Student: The target is a bacterial NAD(P)H-dependent glycerol-3-phosphate dehydrogenase.

Target sequence: MIGVELGGALKNIIAVASGIVAGIGYGDNAKAALMTRGLAEISRLGEKLGADPMTFLGLGGIGDLIVTCTSTHSRNFTLGYKLGQGESIDQALSEMNMVVEGIYTTKSVYHLAKEKNVDMPITNALYRVL

Starting minibinder: SIRRLRELLRPSENRKAAILSRIDELRRNGASDGEVRRAIRELEREAARFFEIMAELVLAAREEKRRQ

The predicted pose of the binder on its target:
Amino acid sequence: MIGVELGGALKNIIAVASGIVAGIGYGDNAKAALMTRGLAEISRLGEKLGADPMTFLGLGGIGDLIVTCTSTHSRNFTLGYKLGQGESIDQALSEMNMVVEGIYTTKSVYHLAKEKNVDMPITNALYRVL
Amino acid sequence: SIRRLRELLRPSENRKAAILSRIDELRRNGASDGEVRRAIRELEREAARFFEIMAELVLAAREEKRRQ
């Protein structure tokens, strides 16, 4: 159960981060490193929460994560892309006129990671720009 | 500055590419799990550094636009 929620959070965070990477003009090497680091971060948080690591792998594993991170998650990725091009969060959201789940996910995971004393650099970086 | 931050990102991207190539080489040569894990951790550290710089760049670019 908790692993399913963490898997969803990972996908949302990766989608926003992938959008930013694309917006600043970088590609495949940054995405590969992002997937590796993002999985490590969420796995460490999951361990602190008592989650079963096999739930992350069982809900799609690395293969599903790759497909998710290489496909456009339209809202999350689009937000990230606009931020990478220099838009403020308010400007990007007004242009999209829709709810972007990745904002709330990032903030929730950031605060939970601080509470559990888990180092999550990608989440921290996203929190700073959201 | 934005220019300075962009100059930091390019070497970081190059280092990630080199680490990825080294991981492929280690696997091809049958390196131990420990050797592969150490290279993966190096990639993780470089990714963390990249995103720290990326965050500063995004914030600096946003501030530049606000001034104009």

Tutor: All structures and changes in binding discussed here come from computation, not measurement.

Student: What happens when the binder's Ala47 goes to Gly?

Tutor: That mutation is predicted to be strongly deleterious. Ala47, in the binder's second helix, rests against the target's Ala33 and Arg37, while the glycine candidate has no reliable bound arrangement. Removing the methyl group probably costs both a snug contact and helix stability.

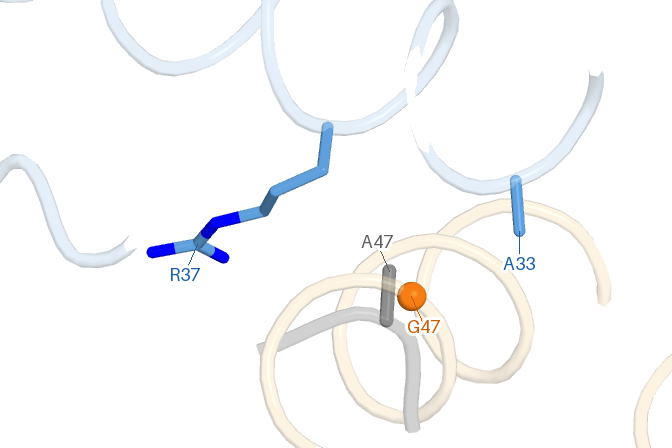
Ala47 to Gly beside target Ala33 and Arg37, with the old side chain in gray, the new in orange and target residues in blue. The close-ups each come from a single predicted structure, whose polar contacts are dashed; the text counts only contacts that most of the models share.

Student: How about Lys65 to Arg, near the end of that helix?

Tutor: The prediction is neutral. Lysine lies against Gly86 in a target loop. Arginine keeps that contact and adds a hydrogen bond to the backbone of target Gln85, which may be worth little at an edge where water competes for it. The starting design remains the incumbent.

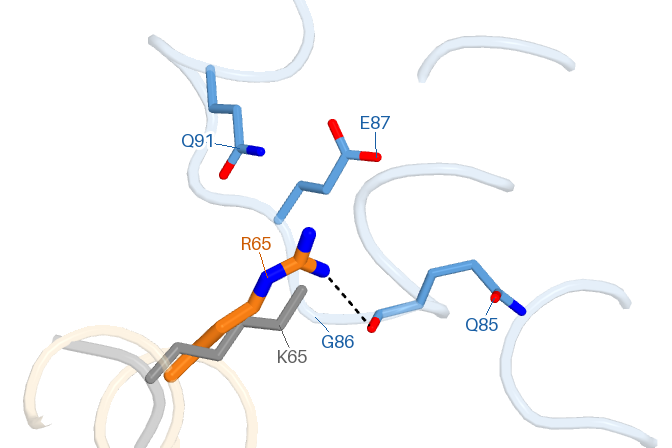
Lys65 to Arg, with target Gln85, Gly86 and Glu87.

Student: And Arg62 to Met, one turn earlier?

Tutor: It is predicted to be severely deleterious. Arg62 touches the target's Ser88 and donates a hydrogen bond to the backbone of its Val129. Methionine is long and flexible too, but its side chain cannot donate that bond, and the model finds no convincing placement for this candidate.

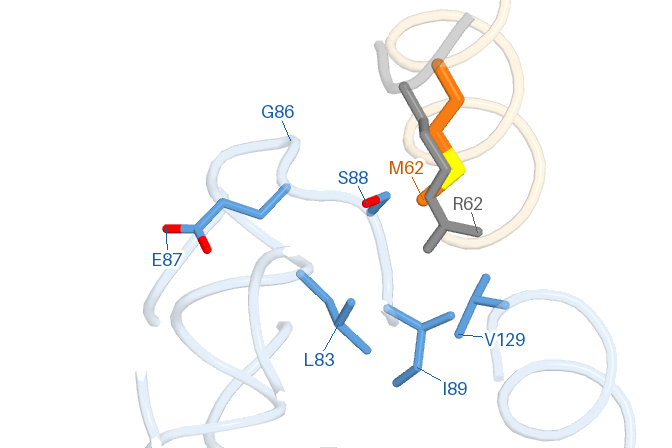
Arg62 to Met, laid onto the earlier design's pose, with target Ser88 and Val129.

Student: What does Arg62 to Ile do?

Tutor: Again the predicted effect is strongly deleterious, and the binding position is uncertain. Isoleucine is short, branched and nonpolar. Since both hydrophobic replacements fare badly, I infer that this site needs arginine's charge or its hydrogen bond to target Val129. We keep Arg62.

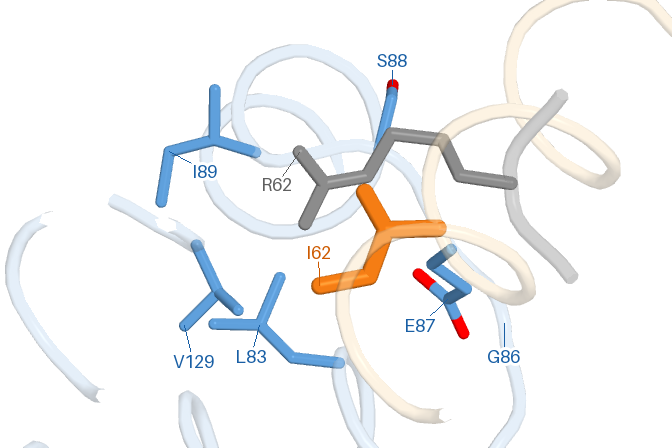
Arg62 to Ile, laid onto the earlier design's pose, with target Leu83, Ser88 and Val129.

Student: In the binder's first helix, what about Arg6 to Lys?

Tutor: That one is predicted to be neutral, so it is not adopted. Arginine only grazes the target's Ile24 and Tyr26, and lysine only grazes Tyr26. The charge is conserved, and there seems to be little contact to lose.

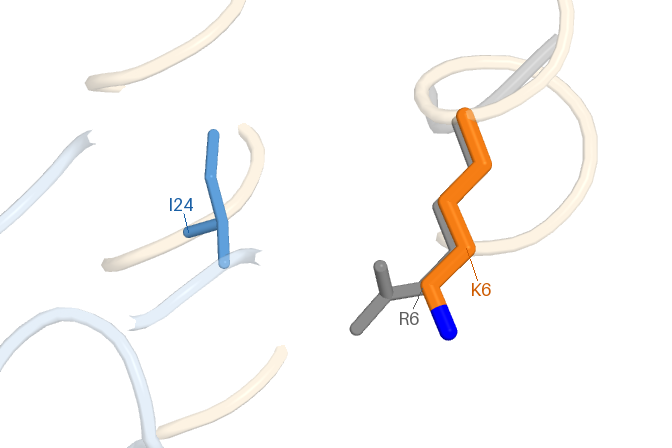
Arg6 to Lys, with target Ile24.

Student: Further along that helix, how does Glu13 to Ala fare?

Tutor: It is predicted to be deleterious. Glu13 leans on Tyr26 in a target loop, whereas the alanine candidate cannot be placed with confidence. Alanine gives up both reach and negative charge, and this result cannot tell us which matters.

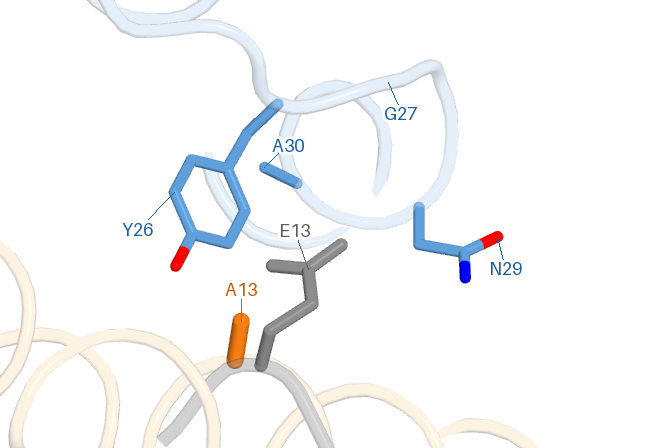
Glu13 to Ala, with target Tyr26, Asn29 and Ala30.

Student: And Glu13 to Lys?

Tutor: Here the prediction is strongly deleterious, with no dependable model of the complex. Lysine should be long enough to reach target Tyr26, yet it fares worse than alanine. That suggests positive charge is unwelcome here, although the contacts show no salt bridge for the original glutamate.

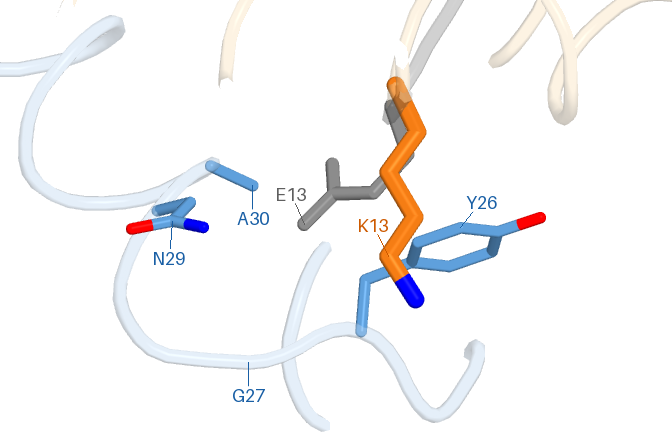
Glu13 to Lys, with target Tyr26, Gly27 and Asn29.

Student: What about Glu13 to Asn?

Tutor: Asparagine is predicted to be deleterious. It still meets target Tyr26, but elsewhere binder Lys16 loses target Ala30, binder Leu20 loses target Asn29, and binder Ala47 loses target Ala33. Touching the tyrosine is apparently not enough to keep the nearby packing intact. Glu13 stays in the incumbent.

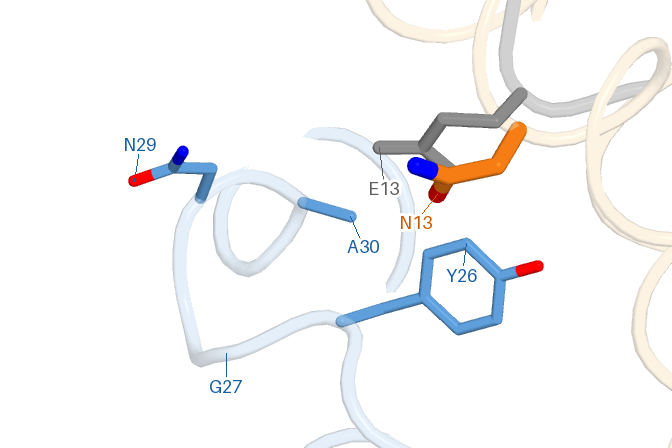
Glu13 to Asn, with target Tyr26, Asn29 and Ala30.

Student: Back in the second helix, what comes of Met54 to Ala?

Tutor: This mutation is predicted to be strongly beneficial, and the candidate becomes the incumbent. Methionine sits against the target's Ile20, while alanine merely brushes its Ile24. The neighbors shift, however: binder Phe51 now reaches target Ile20, binder Phe50 trades target Ala30 for Val21, and binder Glu44 gains a backbone hydrogen bond with target Arg37, though binder Ala47 loses touch with that arginine. Methionine's bulk may have kept the phenylalanines from settling onto the hydrophobic surface.

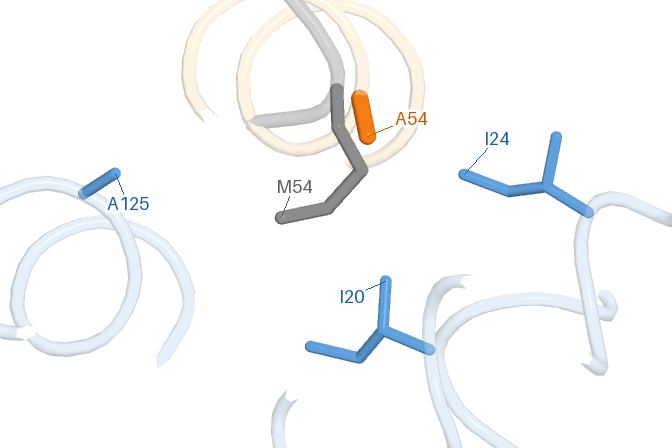
Met54 to Ala, with target Ile20, Ile24 and Ala125.

Student: With Ala54 in place, what does Ala55 to Val do?

Tutor: It comes out neutral in the prediction. Valine keeps alanine's contact with target Ala125 and extends to Val129, but binder Leu59 loses its own contact with that same residue. It looks like an even exchange, and Ala55 is retained.

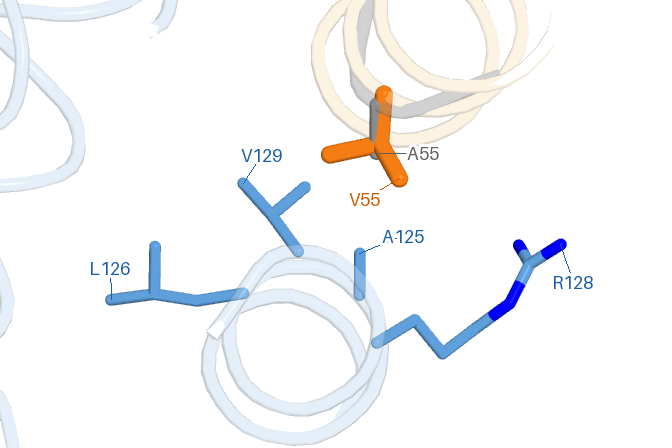
Ala55 to Val, with target Ala125 and Val129.

Student: How does Glu13 to Tyr compare with the incumbent?

Tutor: It is predicted to be neutral and is not carried forward. Tyrosine keeps the contact with target Tyr26 and also touches and hydrogen bonds to target Asn29, while binder Glu44 picks up target Ala40. Perhaps these additions offset the lost charge. An acid is therefore not essential here, at least alongside Ala54.

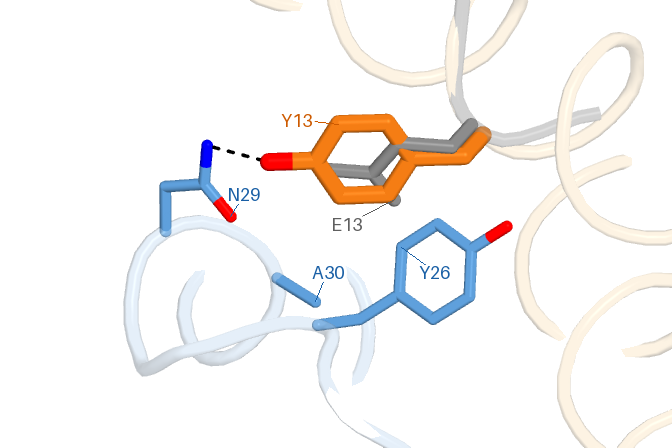
Glu13 to Tyr, with target Tyr26, Asn29 and Ala30.

Student: And Glu13 to Asp?

Tutor: Aspartate is predicted to be beneficial, so Asp13 joins Ala54 in the incumbent. It lies against target Tyr26 as glutamate does, and binder Phe50 regains target Ala30. A shorter acid may allow closer seating while preserving the charge. The similarly sized asparagine is predicted to be deleterious, which fits a role for charge, but that candidate still has Met54, so the comparison is imperfect.

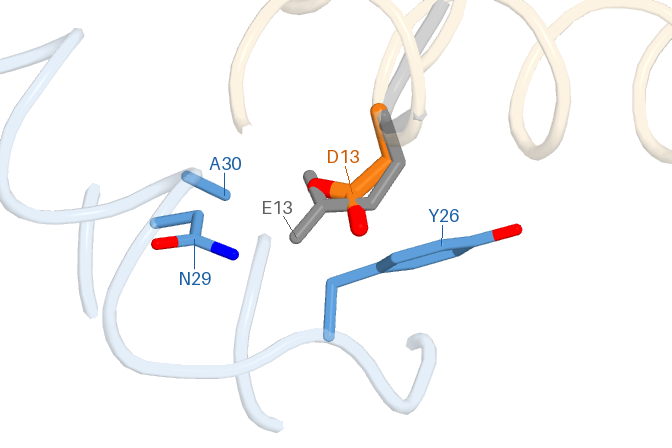
Glu13 to Asp, with target Tyr26, Asn29 and Ala30.

Student: What is the effect of Glu44 to Leu, in the second helix?

Tutor: The predicted effect is deleterious, and Glu44 stays. Leucine preserves the contacts with target Thr36 and Arg37, including the backbone hydrogen bond, and adds Ala40. Binder Ala48 also gains target Pro121. These contacts do not explain the decline. Possibly glutamate's negative charge suits the neighborhood of the target's arginine, even without a modelled salt bridge.

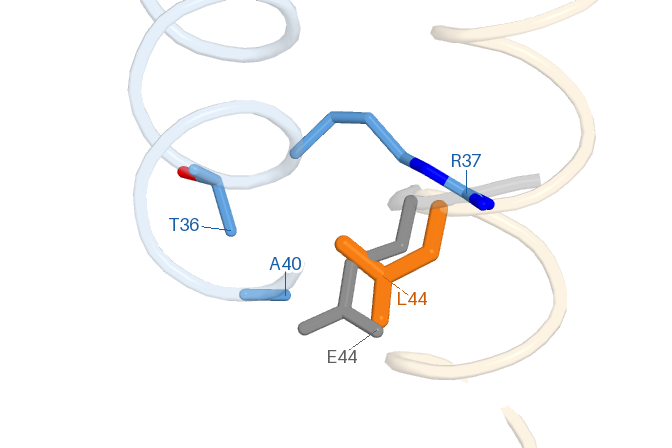
Glu44 to Leu, with target Thr36, Arg37 and Ala40.

Student: What about Phe51 to Tyr?

Tutor: It is predicted to be highly deleterious. Phe51 fills a hydrophobic pocket lined by the target's Ala17, Ile20, Val21, Leu34, Ile122, Ala125 and Leu126, and the tyrosine candidate yields no trustworthy complex. The added hydroxyl would probably crowd the pocket and shed its water without finding a hydrogen bonding partner.

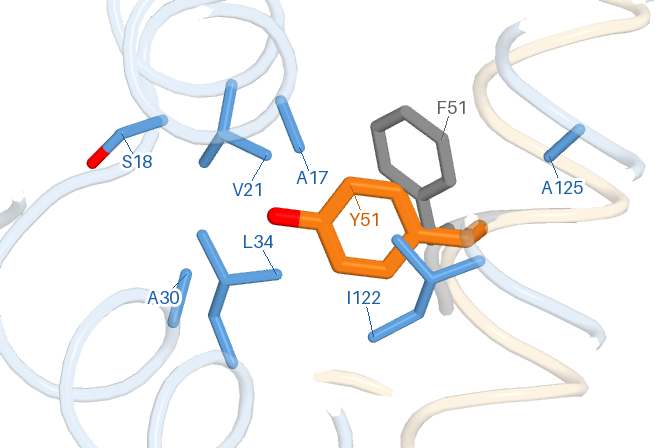
Phe51 to Tyr, with target Ala17, Val21, Leu34, Ile122 and Ala125.

Student: How does Lys16 to Ile turn out, in the first helix?

Tutor: The prediction is beneficial, and Ile16 enters the incumbent. Lysine lies over the target's Ala30 and Ala33. Isoleucine covers both and reaches Asn29 as well. An alanine surface offers nothing to a charged group, so a compact hydrophobic side chain plausibly suits it better.

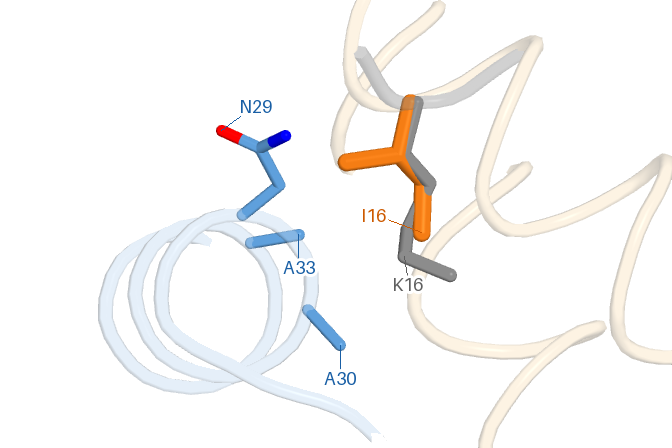
Lys16 to Ile, with target Asn29, Ala30 and Ala33.

Student: On this incumbent, what does Lys65 to Arg do?

Tutor: Once more it is predicted to be neutral, and Lys65 stays. Lysine now only skims target Gly86, while arginine rests against it and hydrogen bonds to its backbone. In both settings, an extra bond to this loop brings no clear predicted gain.

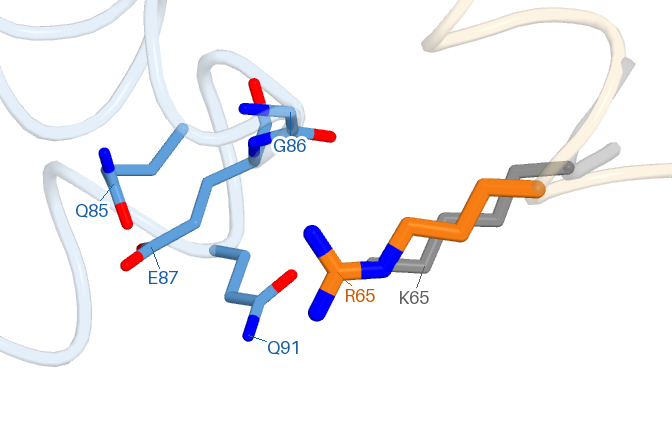
Lys65 to Arg, with target Gln85, Gly86 and Glu87.

Student: Which design is best overall?

Tutor: The one carrying Met54 to Ala, Glu13 to Asp and Lys16 to Ile. It is predicted to bind far better than the starting design, with a confidently modelled interface.

Final sequence: SIRRLRELLRPSDNRIAAILSRIDELRRNGASDGEVRRAIRELEREAARFFEIAAELVLAAREEKRRQ

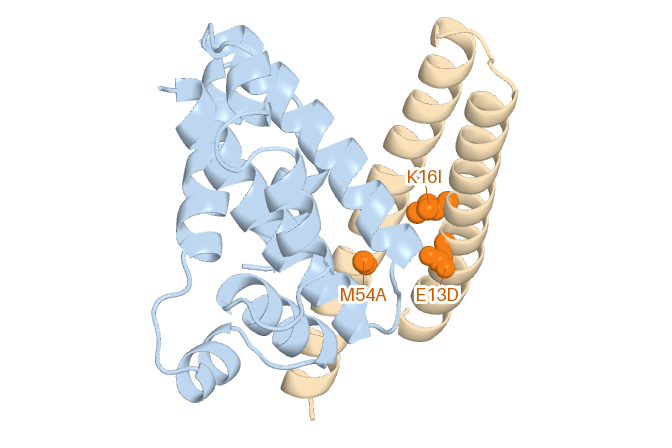
The whole final complex, with the target in pale blue, the binder in pale orange and side chains that differ from the start as orange spheres.

Student: So what does this target want from a binder?

Tutor: The predictions favor a close hydrophobic fit along the binder's second helix. Phe51 fills the central pocket, Phe50 lies on target Val21, Tyr26 and Ala30, and Ala47 sits against target Ala33 and Arg37. A small residue at binder position 54 appears to give the rings room. Binder Leu57, Val58 and Leu59 extend the packing to target Ile24 and Val129, and binder Glu56 forms a salt bridge with target Arg128, though none of these is probed by mutation.

Around that core, the predictions favor binder Arg62 bonding to the backbone of target Val129, and binder Glu44 near target Arg37. In the first helix, they favor a short acid at position 13 beside target Tyr26, and a hydrophobic residue at 16 over target Ala30 and Ala33. Binder positions 6, 55 and 65 tolerate the conservative mutations tried.

They argue against glycine at binder position 47, a hydroxyl on the ring at 51, methionine at 54, hydrophobic replacements at 44 or 62, and alanine, asparagine or especially lysine at 13. Extra contacts alone do not reliably improve predicted binding, so each side chain needs the size and charge that suit its own patch of the target.